The target, a DUF6968 domain-containing protein: MTMVQQLGQVVAERRLEAVAADGTRTPVTVLIGAPVPDPAGGGDWFCPHRVDGLGEDSAGGAFGVDSLQALLLSVHALRLGLDQRAEEASVRLEWLGLPDTGLTVPPPFLGLRPRG

The starting design, a 94-residue minibinder: SRERRRIRKLIKLAVKEWAKYLDGVTEEDVEKLVEDAVKKFEELQKKSPIPPRRRFNFIVNIVAEVLLKFLKKRGGKAYPLLERFVEAQLRRRQ

Predicted structure:
């Protein structure tokens, strides 16, 4: 069991719908907490997040070398985790009626668009 | 196990997402990248169990390392931010 990650101050929210094959729609809530210094020390930051309503409610997050990296990685983790969990639950996630969570944050720290 | 399949799936999702931002990555390349990343994840897990709260970070770091090696082998354009990210993560482990 991982240690309970407290969400702390909520800084962002997104409301989605999970759409089952039979058309049933259920609300899914995504919450992002403010990045905080990791209590274990070491200079890392941790950006907690939570997903409610997609199967079991869950808490998670991501670490970064500063608060911005932790935030961006936390959103990236949300994107991948939501995709995985939606597949496991046999639902499609929609945002604003569109079949996309809108959590499209390319890993900007990777600079995968080359430039000289 | 179920946990192993979930971790492999997360690695695959990460590789596929990042490949969208690269030219010339084939489905065969994706499969090899996933296999290399899974192997590395399992090697690290054997040496020292990866804390669950850091699991995603390890996946990101491993995928970044495997991807950088692939990009260097094929040649062409440089990816300096990826190189810095990988170097920083390796240094933090030492």
């Amino acid at each position: 069991m991982t240690m309970v990650q407290q969400l702390g101050q909520v800084v962002a929210e997104r409301r989605l719908e999970a759409v089952a094959a039979d058309g049933t729609r259920t609300p899914v809530t995504v919450l992002i907490g403010a990045p905080v210094p990791d209590p274990a020390g070491g200079g890392d930051w941790f950006c907690p997040h939570r997903v409610d309503g997609l199967g079991e409610d869950s808490a998670g997050g991501a670490f970064g070398v500063d608060s911005l990296q932790a935030l961006l990685l936390s959103v990236h983790a949300l994107r991948l985790g939501l995709d995985q969990r939606a597949e496991e639950a046999s639902v499609r996630l929609e945002w604003l009626g569109l079949p996309d969570t809108g959590l499209t944050v390319p890993p900007p720290f990777l600079g995968l668009r080359p430039r000289g | 196990s179920r946990e192993r399949r979930r971790i492999r799936k997360l690695i695959k999702l990460a590789v596929k997402e990042w490949a969208k931002y690269l030219d010339g990555v084939t489905e065969e390349d994706v499969e090899k990248l996933v296999e290399d990343a899974v192997k590395k994840f399992e090697e690290l897990q054997k040496k020292s169990p990866i804390p669950p709260r850091r699991r995603f970070n390890f996946i990101v770091n491993i995928v970044a390392e495997v991807l950088l090696k692939f990009l260097k082998k094929r040649g062409g354009k440089a990816y300096p931010l990826l190189e810095r990210f990988v170097e920083a993560q390796l240094r933090r482990r030492q």

The site on the target combines nonpolar side chains, including Phe63, Leu80 and Phe109, with acidic patches at Asp38/Asp44 and Glu87/Glu88. The binder meets it with its first, third and fourth helices and several loops. All structures and outcomes here are computed, and none has been measured in the laboratory. Each step makes replacements in the best binder so far, called the parent.

## Step 1: The first two helices

What follows from K9R/W18A/E27R? Predicted binding is stronger, and this becomes the parent. Binder Arg9 keeps lysine's salt bridge to target Glu87, while position 27 has no lasting contact before or after. Binder Trp18 hydrogen-bonds to target His76 and rests against Pro107 and Leu110, whereas alanine only grazes the latter two. Removing the bulky ring may let the helix settle differently, since binder Glu17 now reaches target Leu80, but no single replacement can take the credit.

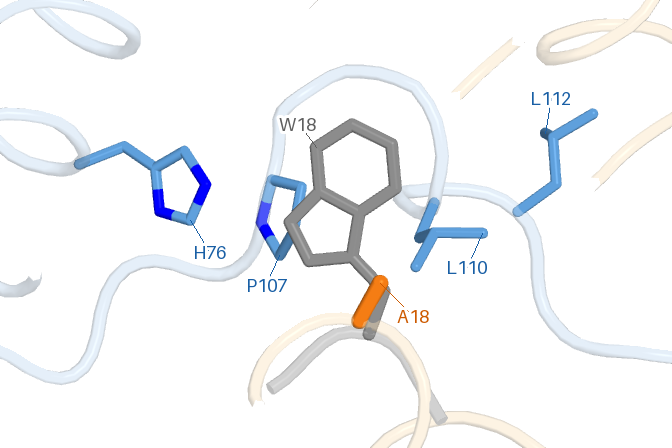
W18A beside target His76, Pro107 and Leu110, with the old side chain gray, the new one orange and target residues blue. Only one of the repeated predictions is pictured each time, with dashes for its possible hydrogen bonds; a bond that most other predictions lack is treated as absent in the text.

## Step 2: Amide to hydrocarbon

How does N57L fare in the third helix? It is predicted to weaken binding greatly, and no reliable pose emerges. Binder Asn57 lies against target Phe63 and hydrogen-bonds to its backbone. Leucine is similar in size but cannot make that bond, which probably explains the loss.

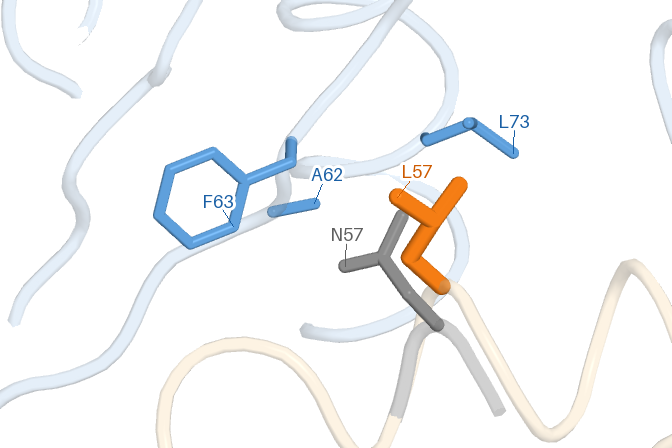
N57L near target Ala62, Phe63 and Leu73.

## Step 3: A fourth-helix charge

Does L81E make a difference? Predicted binding is about the same, so the parent stays. Binder Leu81 touches target Phe109, while glutamate pairs with target Arg113 instead. The salt bridge may roughly repay the lost nonpolar contact.

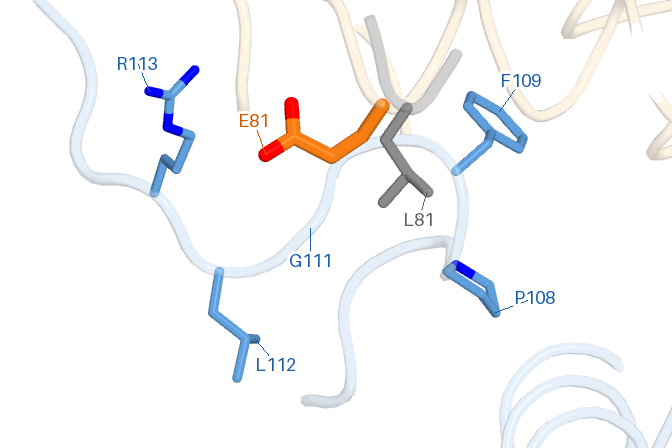
L81E among target Phe109, Leu112 and Arg113.

## Step 4: Two arginines and an alanine

What happens with R6G/R54W/A64S? The set is computed to be highly unfavorable, leaving the binder's placement uncertain. In the parent, Arg6 bonds with target Gln84 and Glu88, loop residue Arg54 pairs with target Asp38 and Asp44, and Ala64 touches target Phe109. Removing positive charge opposite both acidic patches is a plausible cause, though polar serine may also suit the aromatic ring poorly.

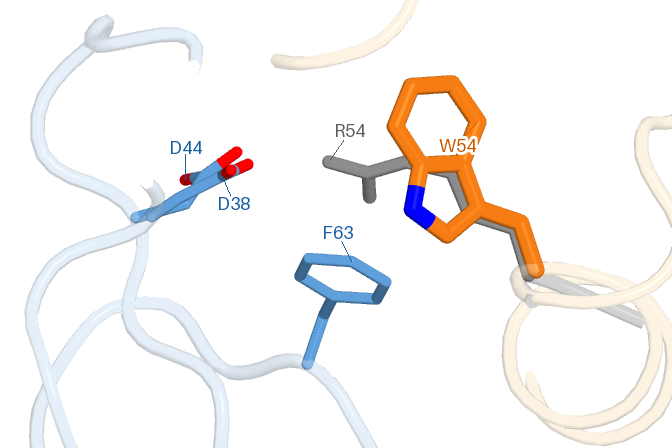
R54W with target Asp38, Asp44 and Phe63.

## Step 5: Branched side chains

Is Y21L/R54L/L67I a useful exchange? The predicted effect is strongly negative, with no dependable structure to inspect. Binder Tyr21 lies on target Pro106 and Pro107, as aromatic rings often do, while binder Leu67 is only marginally in contact. Leucine at 54 cannot replace arginine's salt bridges, but losing the tyrosine ring could matter too.

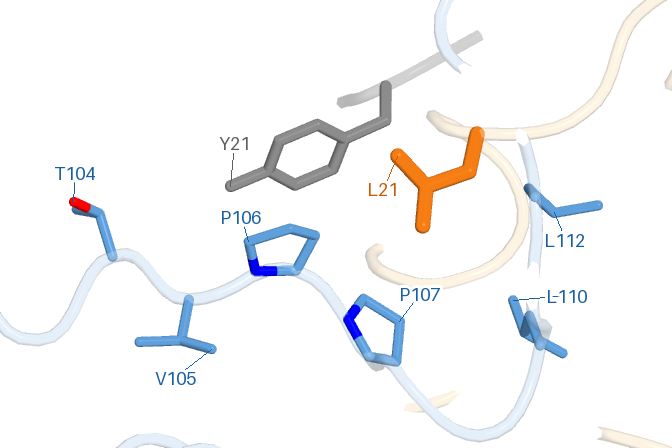
Y21L beside target Pro106, Pro107 and Leu110.

## Step 6: Relocating a charge

How does the complex respond to L10R/R54Q? The pair is predicted to destabilize it severely, and the binder finds no convincing position. Binder Leu10 nestles against target Leu80 and Gln84, where a charge could be costly to bury. Glutamine at 54 is polar but lacks the charge that complements the target's aspartates. Either replacement could be responsible.

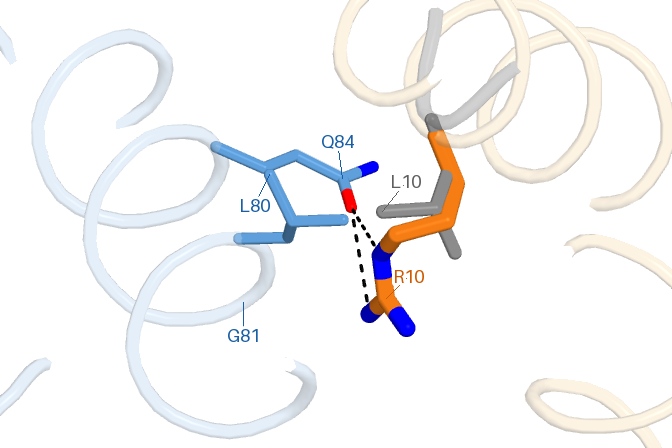
L10R near target Leu80, Gly81 and Gln84.

## Step 7: A shorter acid

What does E17D do in the first helix? Predicted binding is essentially unchanged, and the parent is retained. Both acids form a salt bridge with target Arg79 and touch Leu80, and aspartate also hydrogen-bonds to target His76. With the charge preserved, either length appears acceptable.

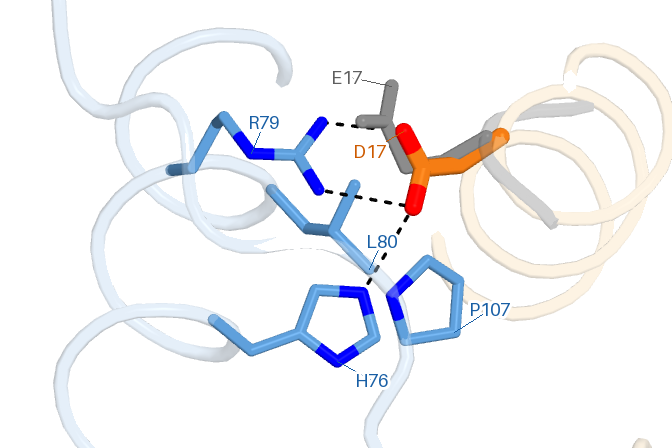
E17D with target His76, Arg79, Leu80 and Pro107.

## Step 8: Glycine within a helix

Will N61G affect the complex? It is predicted to stabilize it and is carried forward. Neither residue at this third-helix position makes steady contact with the target. Elsewhere, binder Phe85 gains target Leu73, binder Arg93 takes over target Asp44 from Arg92, and binder Glu17 and Leu81 lose some packing. These shifts do not clearly explain the gain.

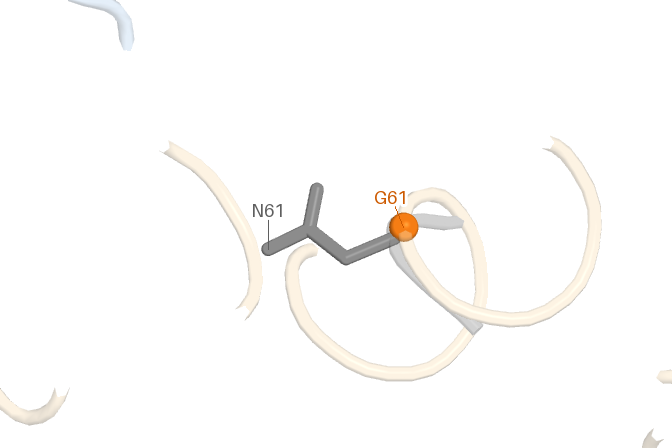
N61G, with no target residue near enough to draw.

## Step 9: Third helix and following loop

Where does F58Y/V66A/Y79D lead? The predicted effect is roughly neutral, so the set is not kept. Binder positions 58 and 66 stay out of the interface. At 79, tyrosine's contact with target Pro114 gives way to a hydrogen bond from aspartate to the backbone of target Gly111, possibly an even trade.

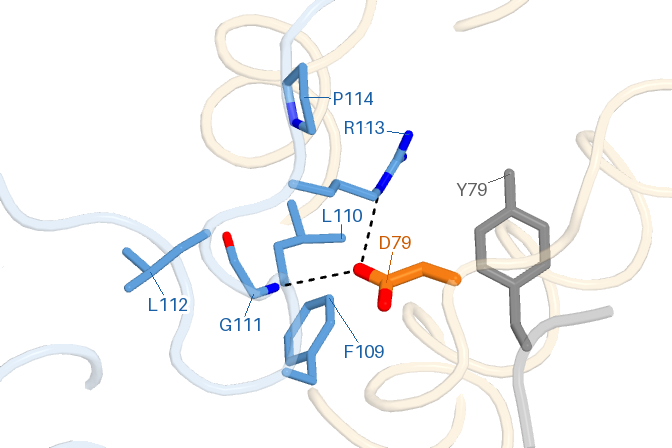
Y79D alongside target Gly111, Arg113 and Pro114.

## Step 10: A proline and an alanine

What comes of P49G/A88Q? The pair is predicted to strengthen binding and gives the new parent. Binder Ala88 hardly reaches target Val65, whereas the longer glutamine rests against it. Binder Tyr79 also gains target Arg113, though Arg93 loses its salt bridge. Loop position 49 stays clear of the target, but glycine's flexibility could contribute indirectly.

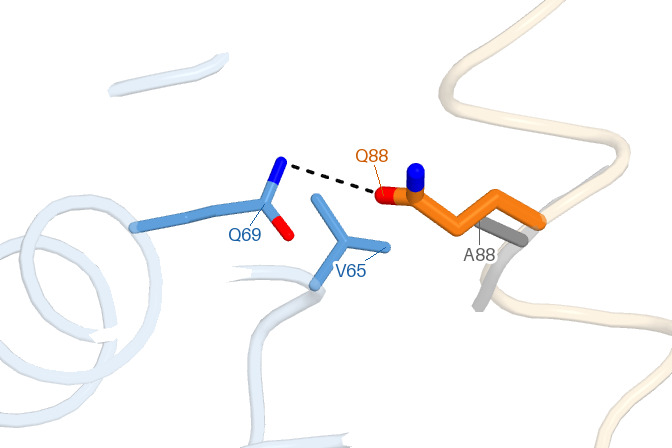
A88Q next to target Val65 and Gln69.

## Step 11: Aromatic rings in loops

Does L13V/L22F/R53W suit the site? Predicted binding is much weaker. Binder position 13 moves from target Asp83 and Gln84 to Leu80, and Phe22 loses leucine's contact with target Arg113. Binder Trp53 still meets target Phe63 but gives up arginine's salt bridge to Asp38, while binder Arg54 loses target Asp44. Poorer charge pairing is probably part of the cost.

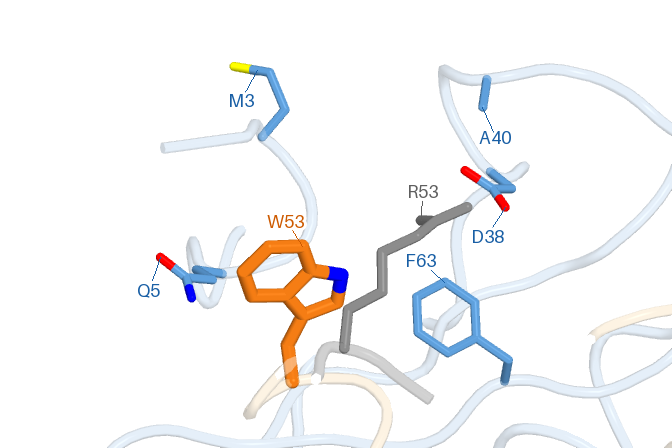
R53W near target Asp38, Ala40 and Phe63.

## Step 12: Along the first helix

What is the effect of R9H/A14I? It is computed to be very unfavorable. Binder His9 offers target Glu87 a hydrogen bond in place of a salt bridge. Binder Ile14 presses on target Leu80 and Phe109, where alanine only brushes Leu80, and binder Leu13 slips off target Gln84. The added bulk may displace the helix, so new contacts need not mean a better fit.

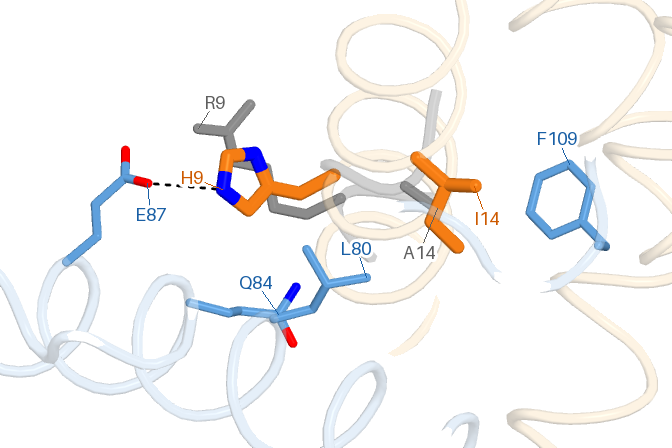
R9H/A14I with target Leu80, Gln84, Glu87 and Phe109.

## Step 13: A charge reversal

How does A14G/R54D/R92G compare with the parent? It is predicted to weaken binding sharply. Binder Asp54 loses the salt bridges to target Asp38 and Asp44, and Gly92 loses the one that Arg92 makes to Asp44 in this parent. An acid facing acids is likely repelled. Binder position 14 skims target Leu80 either way.

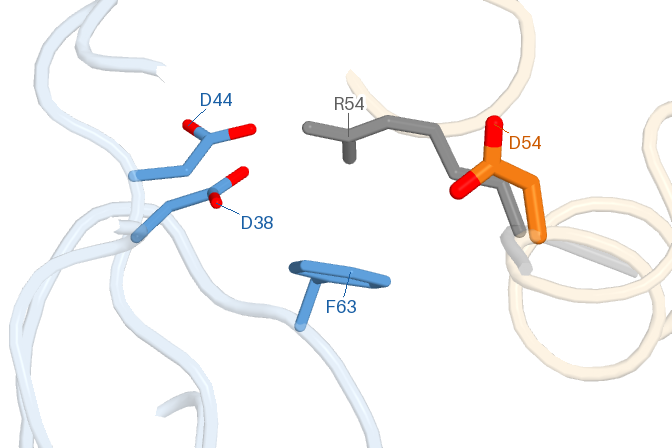
R54D beside target Asp38, Asp44 and Phe63.

## Step 14: Redistributing bulk

What about E17D/A18H/A64G? The predicted effect is heavily negative, and the binder shifts. In the parent, Ala18 and Ala64 both sit against target Phe109. Binder His18 meets target Pro107 and Leu112 instead, Gly64 scarcely reaches the ring, and binder positions 6 and 17 lose their salt bridges. Since E17D alone is neutral in an earlier parent, the alanine replacements are the likelier cause.

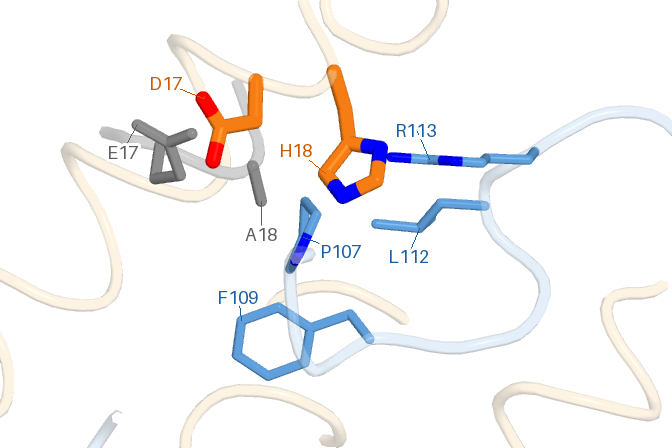
E17D/A18H near target Pro107, Phe109 and Leu112, with the old binder overlaid on the new pose.

## Step 15: An amide and a phenol

Which way does L13N/R92Y move the prediction? Predicted binding is far weaker. Binder Leu13 fits against target Asp83 and Gln84, but asparagine makes only glancing contact with Leu80. Binder Tyr92 gives up the salt bridge to target Asp44 and finds no other partner. Lost packing and lost charge may both contribute.

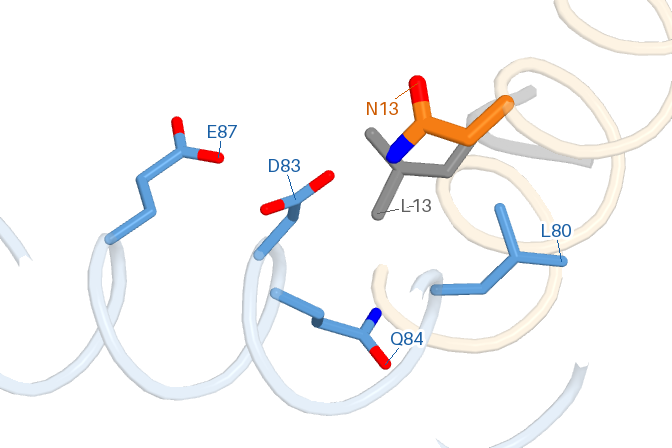
L13N among target Leu80, Asp83 and Gln84.

## Step 16: Arginine to methionine

How does R9M perform? It is predicted to weaken binding, so the parent stands. Binder Met9 lies along target Gln84 and Glu87 without a salt bridge, and binder Val60 and Leu67 lose touch with target Phe109. This lone replacement suggests that a long side chain cannot substitute for positive charge here.

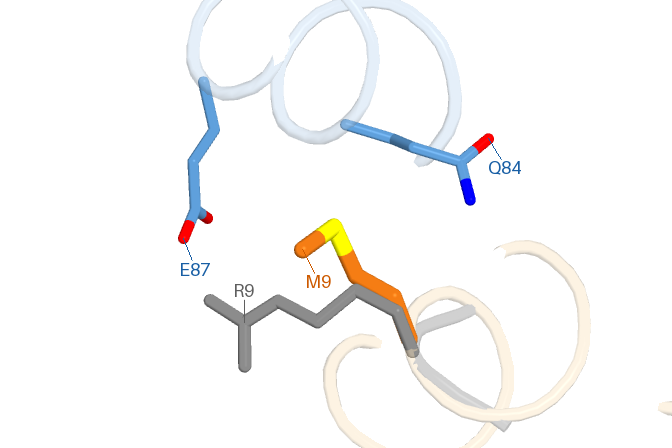
R9M beside target Gln84 and Glu87.

## What this target wants

The best design carries K9R/W18A/E27R/P49G/N61G/A88Q and is predicted to bind far more strongly than the start, through a confidently modelled interface.

Its sequence: SRERRRIRRLIKLAVKEAAKYLDGVTREDVEKLVEDAVKKFEELQKKSGIPPRRRFNFIVGIVAEVLLKFLKKRGGKAYPLLERFVEQQLRRRQ

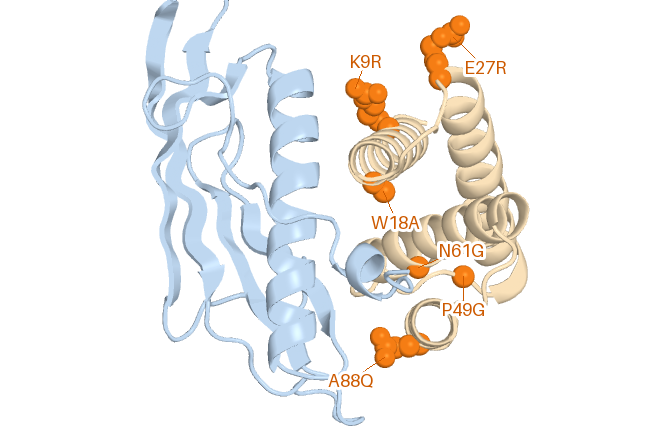
The final complex, with the target pale blue, the binder pale orange and side chains that differ from the start as orange spheres.

The predictions favor positive charge opposite both acidic patches: binder Arg6 and Arg9 at target Glu88 and Glu87, and binder Arg53, Arg54 and Arg92 at target Asp38 and Asp44. They also favor binder Asn57, whose amide bonds to the backbone of target Phe63, and accept either acid at binder position 17, opposite target Arg79.

The modelled packing relies on binder Leu10, Leu13 and Phe56 along the target helix bearing Leu80, and on binder Tyr21 at target Pro106 and Pro107. Small Ala18 and Ala64 join the binder's larger nonpolar residues around target Phe109. Binder Gly61 is favored without direct contact, and Gln88 in combination with Gly49.

The clearest things to avoid are nonpolar substitutes for binder Asn57 or Arg9, each unfavorable alone in the predictions. Replacing binder Arg54 or Leu13, or enlarging Ala14 or Ala18, also accompanies large predicted losses, though always alongside other replacements.